# A Nanobody Against a UPF0102 Protein

The target was the UPF0102 protein BN1012_Phect1606 from Pseudomonadota, and the binder was a nanobody of 120 residues.

Target sequence: MSNKRQAAETRGRRAESLAAWLLRFKGYRIIAARLRTPLGEIDLVAKRGKLIVIVEVKARANVNEAMAAVSVRQQQRLAAAAGWLPSWKPELAECDIRFDVIAMAPGRWPQHIQNAWISN

Starting nanobody: EVQLVESGGGVVQPGRSLRLSCAASGFTISDDIMHWVRQAPGKGLEWIGNIFSNGNTNYNPSLKSLVTISRDDSTNTLYLQMNSLRAEDTAIYYCARFYLTESGGYRLYWGKGTLVTVSS

The site on the target combined a helical face, running from Q76 to S87, with a strand segment from D96 to F99. Loops carrying P38, L39 and the tail from N115 to N120 bordered it. Residues are numbered sequentially along each chain, without an antibody numbering scheme. All structures and outcomes were computed predictions, and none was confirmed by experiment.

## Round 1: Y106->W/R107->Y

Against the starting design, Y106->W/R107->Y was predicted to leave the nanobody a far poorer binder. In CDR3, Y106 had paired its backbone with target I97, packed against I97, F99 and I118, and hydrogen-bonded to the backbone of S119. Binder R107 had formed a salt bridge with target D96. The variant could not be placed reliably on the target. The bulkier ring, the lost charge or both may have been responsible, and the starting design remained the running best.

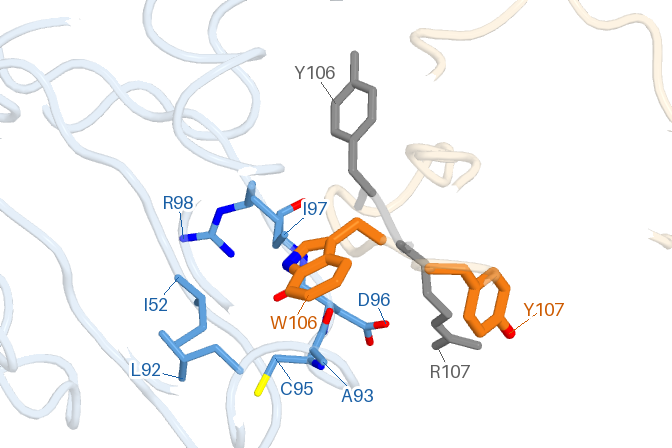
Y106->W/R107->Y laid onto the earlier pose, with old side chains in gray, new ones in orange and target residues, including D96, I97 and R98, in blue. Here and below, any dashes link polar atoms that lie close in one sampled model; the text follows the consensus of the predictions, so the two can differ.

## Round 2: L100->V

The swap modeled here was L100->V, and it appeared to impair binding. Binder L100, in CDR3, only grazed target I118, as did the valine. Valine is shorter and branches closer to the backbone, which might have affected the loop's shape, but the contacts did not explain the loss. Leucine stayed.

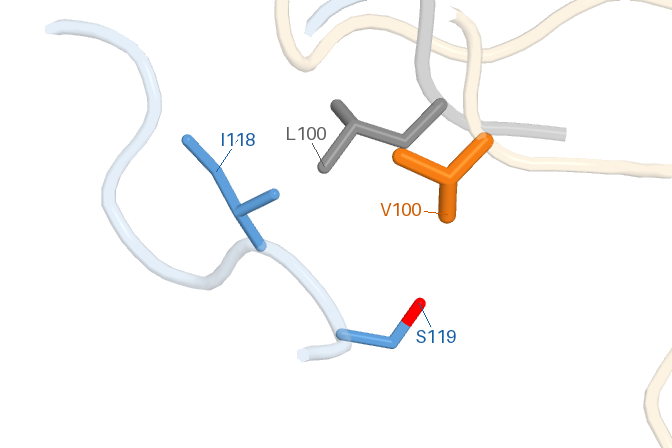
L100->V beside target I118 and S119.

## Round 3: Y106->M

Relative to the running best, Y106->M greatly weakened the predicted association, and no dependable binding arrangement emerged. Methionine is hydrophobic, but it offered neither a flat ring to lay against target I97, F99 and I118 nor a hydroxyl for the S119 backbone. Hydrophobicity alone seemed insufficient here, and the swap was dropped.

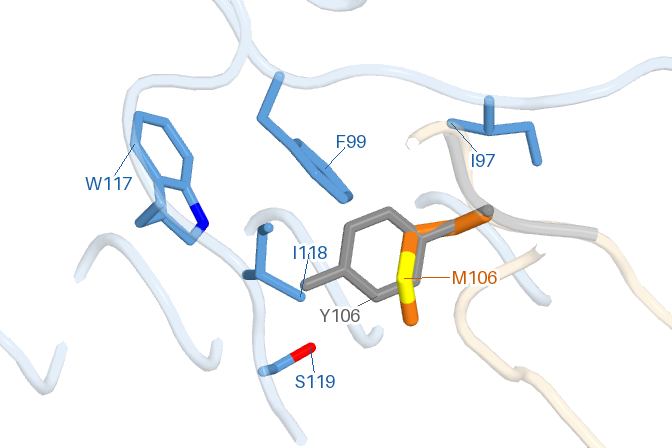
Y106->M with target I97, F99, I118 and S119.

## Round 4: F52->L/T57->I

The CDR2 pair F52->L/T57->I was predicted to leave binding about unchanged. Binder F52 had rested against target Q76, whereas leucine only brushed Q76 and A80. Binder position 57 made no lasting contact with either side chain. Elsewhere, binder I33 lost its packing on target N120, binder H35 its packing on target A80, and binder S53 its backbone hydrogen bond to N120. The contacts did not reveal why these losses cost so little. Neither swap was carried forward.

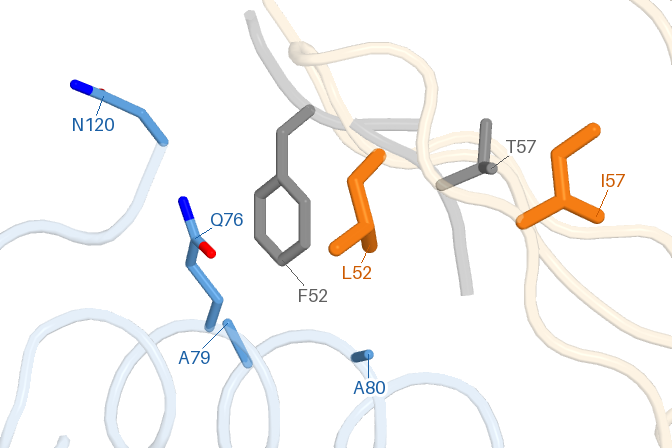
F52->L/T57->I with target Q76, A79, A80 and N120.

## Round 5: G105->D

When G105->D was modeled, it appeared to impair binding severely. Binder G105, in CDR3, had made only glancing contact with target I97, and the variant had no trustworthy placement. Aspartate would have brought a negative charge close to target D96, so repulsion was a plausible cause, though a change in loop shape was also possible. Glycine was retained.

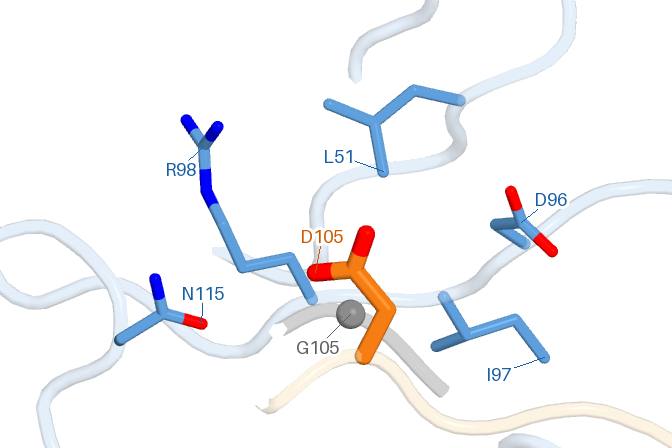
G105->D near target L51, D96, I97 and R98.

## Round 6: I33->L

Relative to the running best, I33->L strengthened the predicted association. In CDR1, isoleucine had leaned on S119 and N120 at the target's tail, whereas leucine packed against A79 on the helix. The two side chains are isomers, so the gain probably came from shape: branching farther from the backbone may have suited the small alanine, and a helix may offer firmer support than a chain end. This variant became the running best.

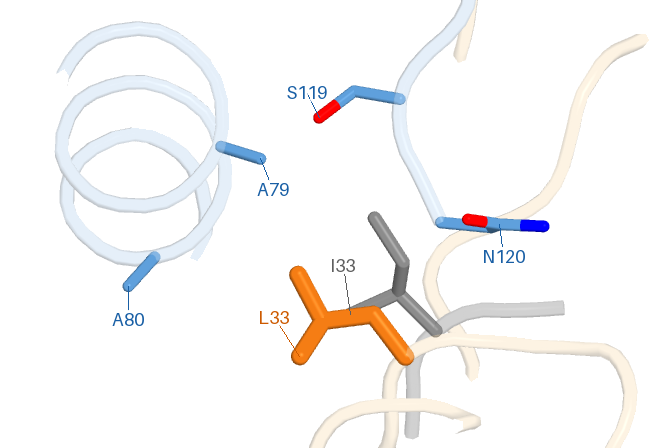
I33->L with target A79, A80, S119 and N120.

## Round 7: N58->D

Against the running best, N58->D was predicted to make the nanobody a better binder. This CDR2 position packed against target L39 both before and after, while binder S53 lost a hydrogen bond to the backbone of target N120. The swap added a negative charge with little change in shape. That might have suited an arginine-rich target at longer range, but no new salt bridge appeared and the contacts left the gain unexplained. D58 joined L33 in the running best.

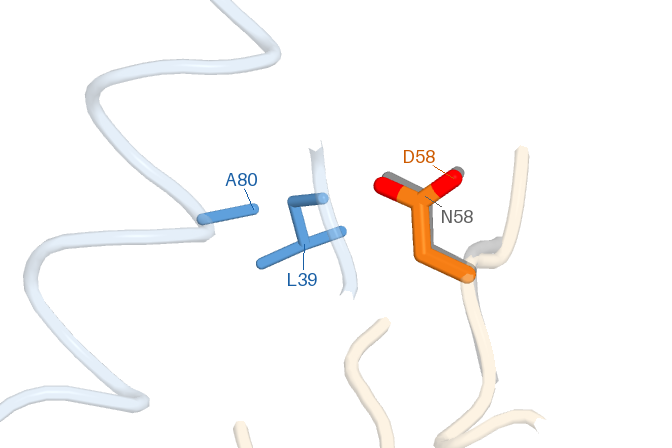
N58->D with target L39 and A80.

## Round 8: L33->F

The modeled swap L33->F appeared to impair binding greatly. Binder L33 had packed against target A79, and phenylalanine reached Q76 and N120 as well. Touching more of the target did not amount to a better fit. The rigid ring may have crowded the space between helix and tail, and leucine was kept.

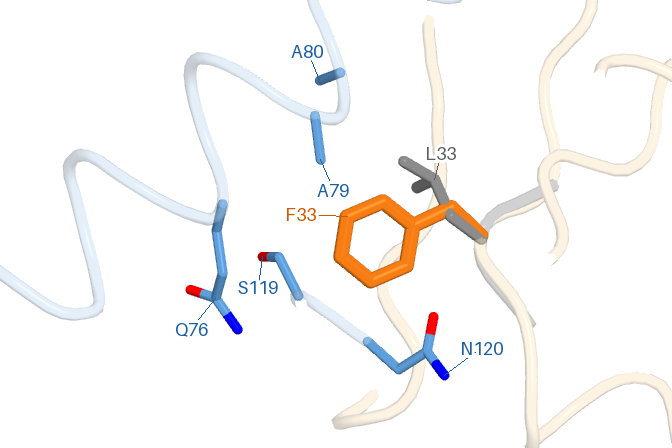
L33->F among target Q76, A79, A80 and N120.

## Round 9: F98->L

Compared with the running best, F98->L weakened the computed association. Binder F98, in CDR3, had spanned the target's helix, at A79 and A82, and its strand, at I97 and F99. Leucine held on to the alanines but lost the strand. The aromatic ring's reach therefore seemed necessary to join these parts of the site, and it stayed.

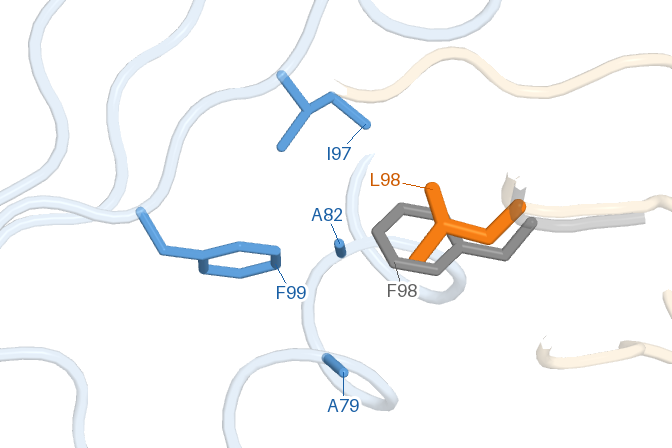
F98->L with target A79, A82, I97 and F99.

## Round 10: F52->L

On its own, F52->L was predicted to leave the nanobody a far poorer binder. Both side chains packed against target Q76, so the contacts gave no clear reason. The same swap had been tolerated in round 4, but there it came with T57->I, in a binder that still carried I33 and N58. Its cost apparently depended on the surrounding sequence. Phenylalanine was retained.

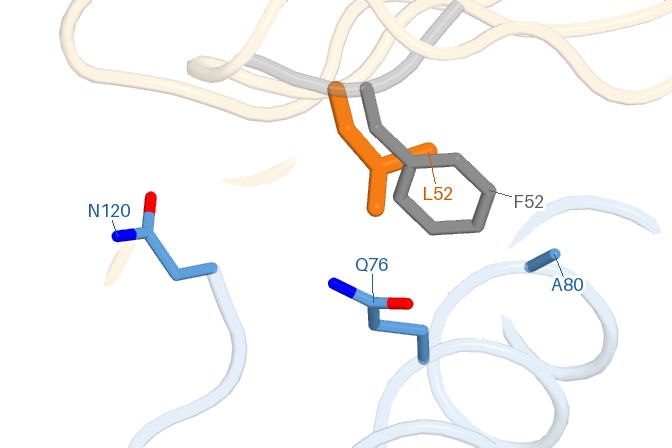
F52->L with target Q76, A80 and N120.

## Round 11: Y106->V

The swap modeled in this case was Y106->V, and it appeared to impair binding severely. The variant's position on the target was uncertain. Valine generally suits strand-like backbone pairing, such as that with target I97, but it was probably too short to replace the tyrosine's packing on target F99 and I118, and it had no hydroxyl for S119. The swap was discarded.

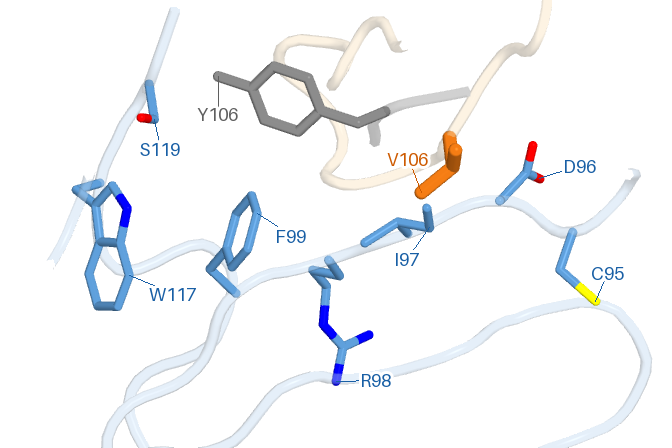
Y106->V laid onto the earlier pose, near target I97, F99, W117 and S119.

## Round 12: F52->I/Y106->W

Relative to the running best, F52->I/Y106->W greatly weakened the predicted association, leaving no reliable model of the complex. Isoleucine removed the ring that had lain against target Q76, while tryptophan put a larger ring system where tyrosine had met target I97, F99 and I118. As in round 1, tryptophan came with a second swap, so its own share of the loss was unknown. Neither was kept.

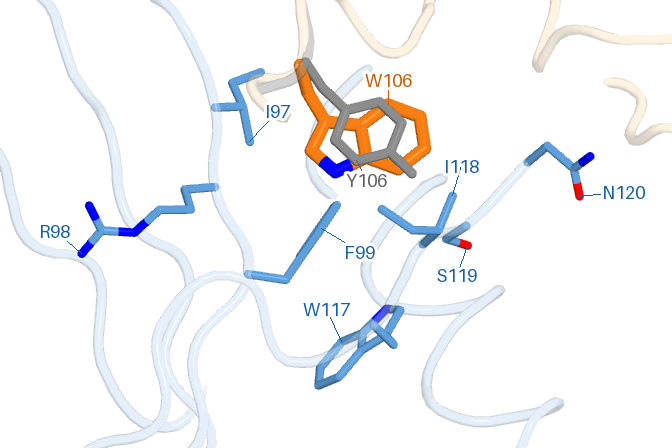
Y106->W laid onto the earlier pose, near target I97, F99, I118 and S119.

## Round 13: G104->S

Against the running best, G104->S was predicted to give a poorer binder. Glycine and serine at this CDR3 position both merely skimmed target N115, so the contacts did not account for the difference. Glycine can adopt backbone angles that other residues find costly, and the loop may have relied on that freedom. It stayed in place.

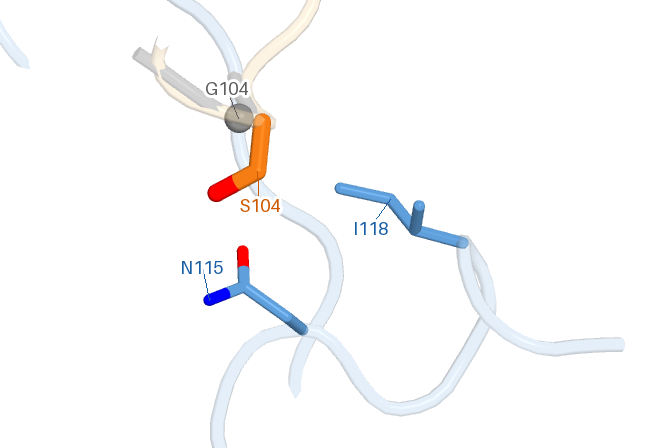
G104->S beside target N115 and I118.

## Round 14: L33->Y/Y106->F

Modeled together, L33->Y/Y106->F appeared to impair binding greatly, and the variant found no convincing seat on the target. The first swap placed an aromatic ring where leucine had met target A79, recalling round 8. The second removed the hydroxyl available to the backbone of target S119. This round alone could not separate the effects, and both swaps were dropped.

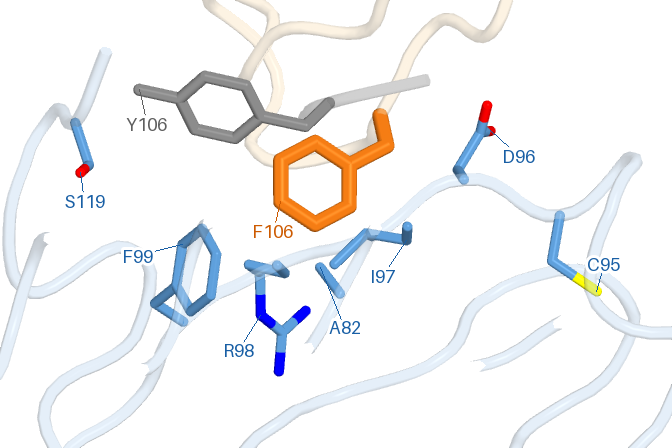
Y106->F laid onto the earlier pose, near target A82, I97, F99 and S119.

## Round 15: F52->P/S53->D

Relative to the running best, F52->P/S53->D sharply weakened the predicted association. Binder F52 had packed against target Q76, and binder S53 had lightly touched target N120. The variant's placement was too uncertain for new contacts to be read. Proline removed the ring and constrained the backbone, while aspartate added a charge next to it, and either could have disturbed CDR2. The running best stood.

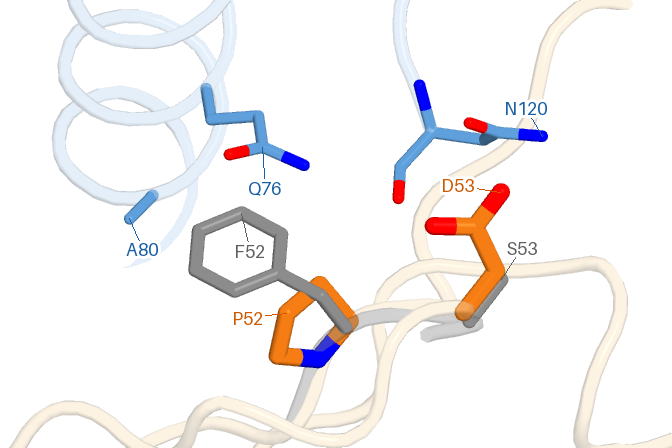
F52->P/S53->D laid onto the earlier pose, near target Q76, A80 and N120.

## Round 16: G104->L/Y106->L

The pair G104->L/Y106->L was predicted to leave the nanobody a much poorer binder, with no well-defined position on the target. CDR3 lost both the flexible glycine near target N115 and the aromatic ring against target I97, F99 and I118. Other single swaps at each position had already been unfavorable, so both may have contributed. Neither was adopted.

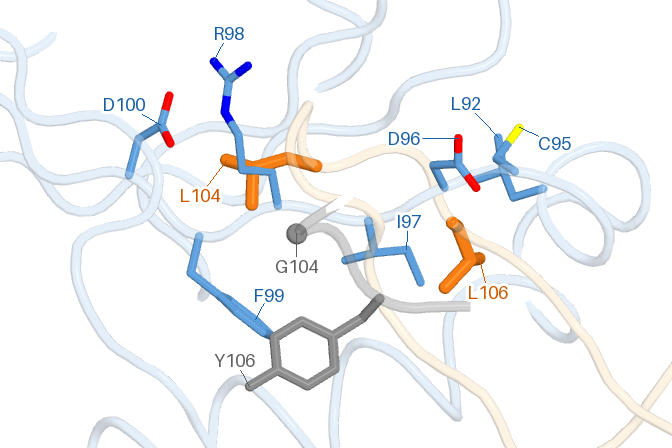
G104->L/Y106->L laid onto the earlier pose, near target D96, I97, R98 and F99.

## Round 17: Y106->F

Here Y106->F was modeled alone, and it appeared to impair binding. Phenylalanine preserved the backbone pairing with target I97 and the packing on I97 and F99, but lost the packing on I118 and the hydrogen bond to the S119 backbone. The loss was smaller than with methionine or valine, suggesting that the ring seated the loop on the strand while the hydroxyl tied it to the tail. It also implied that L33->Y had added to the damage in round 14. Tyrosine stayed.

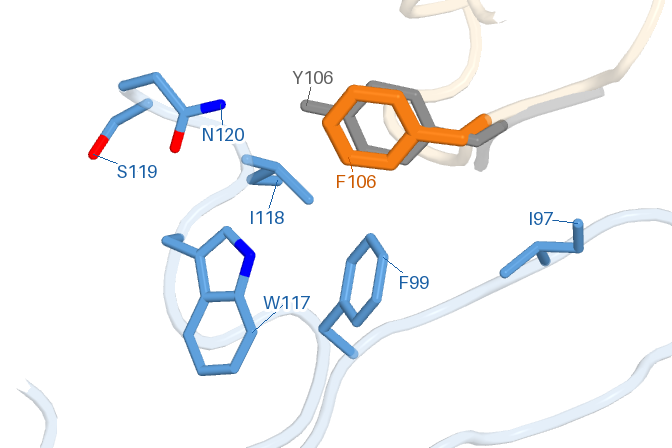
Y106->F with target I97, F99, I118 and S119.

## Round 18: N54->P/G105->Y

Relative to the running best, N54->P/G105->Y strengthened the predicted association. In CDR2, N54 had grazed target Q76, and proline made no persistent contact. In CDR3, where glycine had only brushed target I97, tyrosine packed against target L51, D96 and R98. Binder L33 also gained packing on target A80, and the backbone of binder G104 gained a hydrogen bond to target N115.

An uncharged ring can lie along the carbon portions of charged side chains, which may explain the contrast with aspartate in round 5. The contacts pointed toward tyrosine, but proline could have helped by stiffening CDR2, and neither swap was tested alone. Both entered the running best.

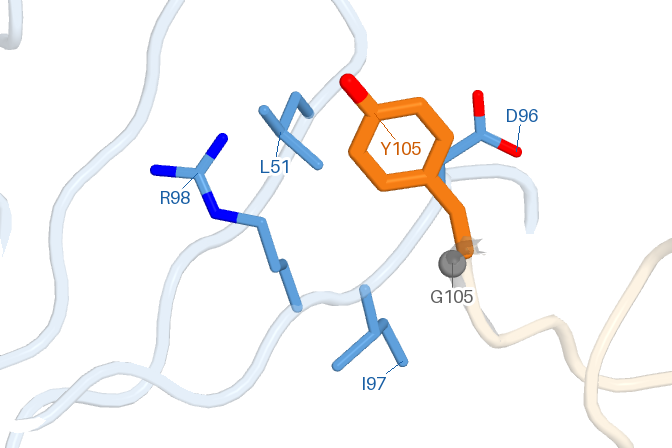
G105->Y with target L51, D96, I97 and R98.

## Round 19: L33->I/D58->N

Against the running best, L33->I/D58->N, which restored two starting residues, was predicted to give a poorer binder. Isoleucine kept the contact with target A79 but lost A80. Binder position 58 still rested against target L39, and binder P61 gained packing on target P38. The reduced coverage of the helix may have mattered, and the result agreed with rounds 6 and 7, although it did not apportion the loss. L33 and D58 were retained.

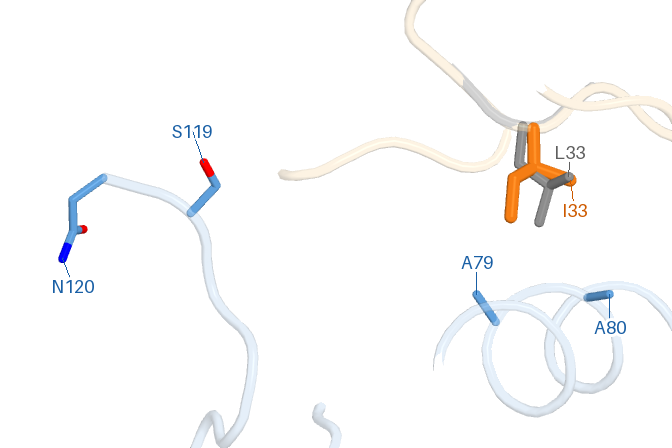
L33->I with target A79, A80, S119 and N120.

## The resulting design

The overall best was the design from round 18, carrying I33->L/N54->P/N58->D/G105->Y. It was predicted to bind far better than the starting nanobody, and its interface was modeled with confidence.

Final sequence: EVQLVESGGGVVQPGRSLRLSCAASGFTISDDLMHWVRQAPGKGLEWIGNIFSPGNTDYNPSLKSLVTISRDDSTNTLYLQMNSLRAEDTAIYYCARFYLTESGYYRLYWGKGTLVTVSS

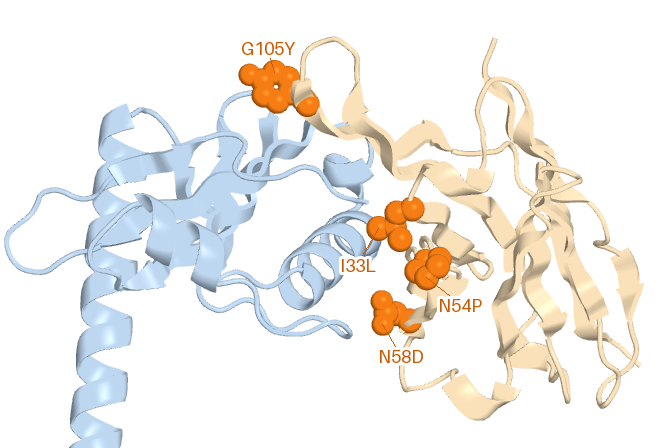
The whole final complex, with the target in pale blue, the binder in pale orange and the side chains that differ from the start as orange spheres.

## What this target wants from a binder

The predictions favored a CDR3 that paired with the target's strand and covered it with aromatic side chains. Binder position 106 called for tyrosine, with its ring against target I97, F99 and I118 and a hydrogen bond to the S119 backbone. Phenylalanine at binder 98 linked helix to strand. Tyrosine at binder 105, favored together with proline at 54, extended the interface over target L51, D96 and R98. Glycine was preferred at binder 104 and leucine at 100.

Along the helix and its neighboring loop, the predictions favored binder L33 against target A79 and A80, binder F52 against target Q76, and binder D58 beside target L39. Binder H35, L45, W47, L108 and W110 covered more of this surface but were never varied, and the salt bridge from binder R107 to target D96 was never tested in isolation.

On the binder, the predictions argued against replacing Y106, placing an aromatic ring at 33 or aspartate at 105, and shrinking the side chains at 98, 100 or, in the later background, 52. Even conservative swaps at these positions could reduce predicted binding, so side-chain shape seemed to matter as much as chemical class.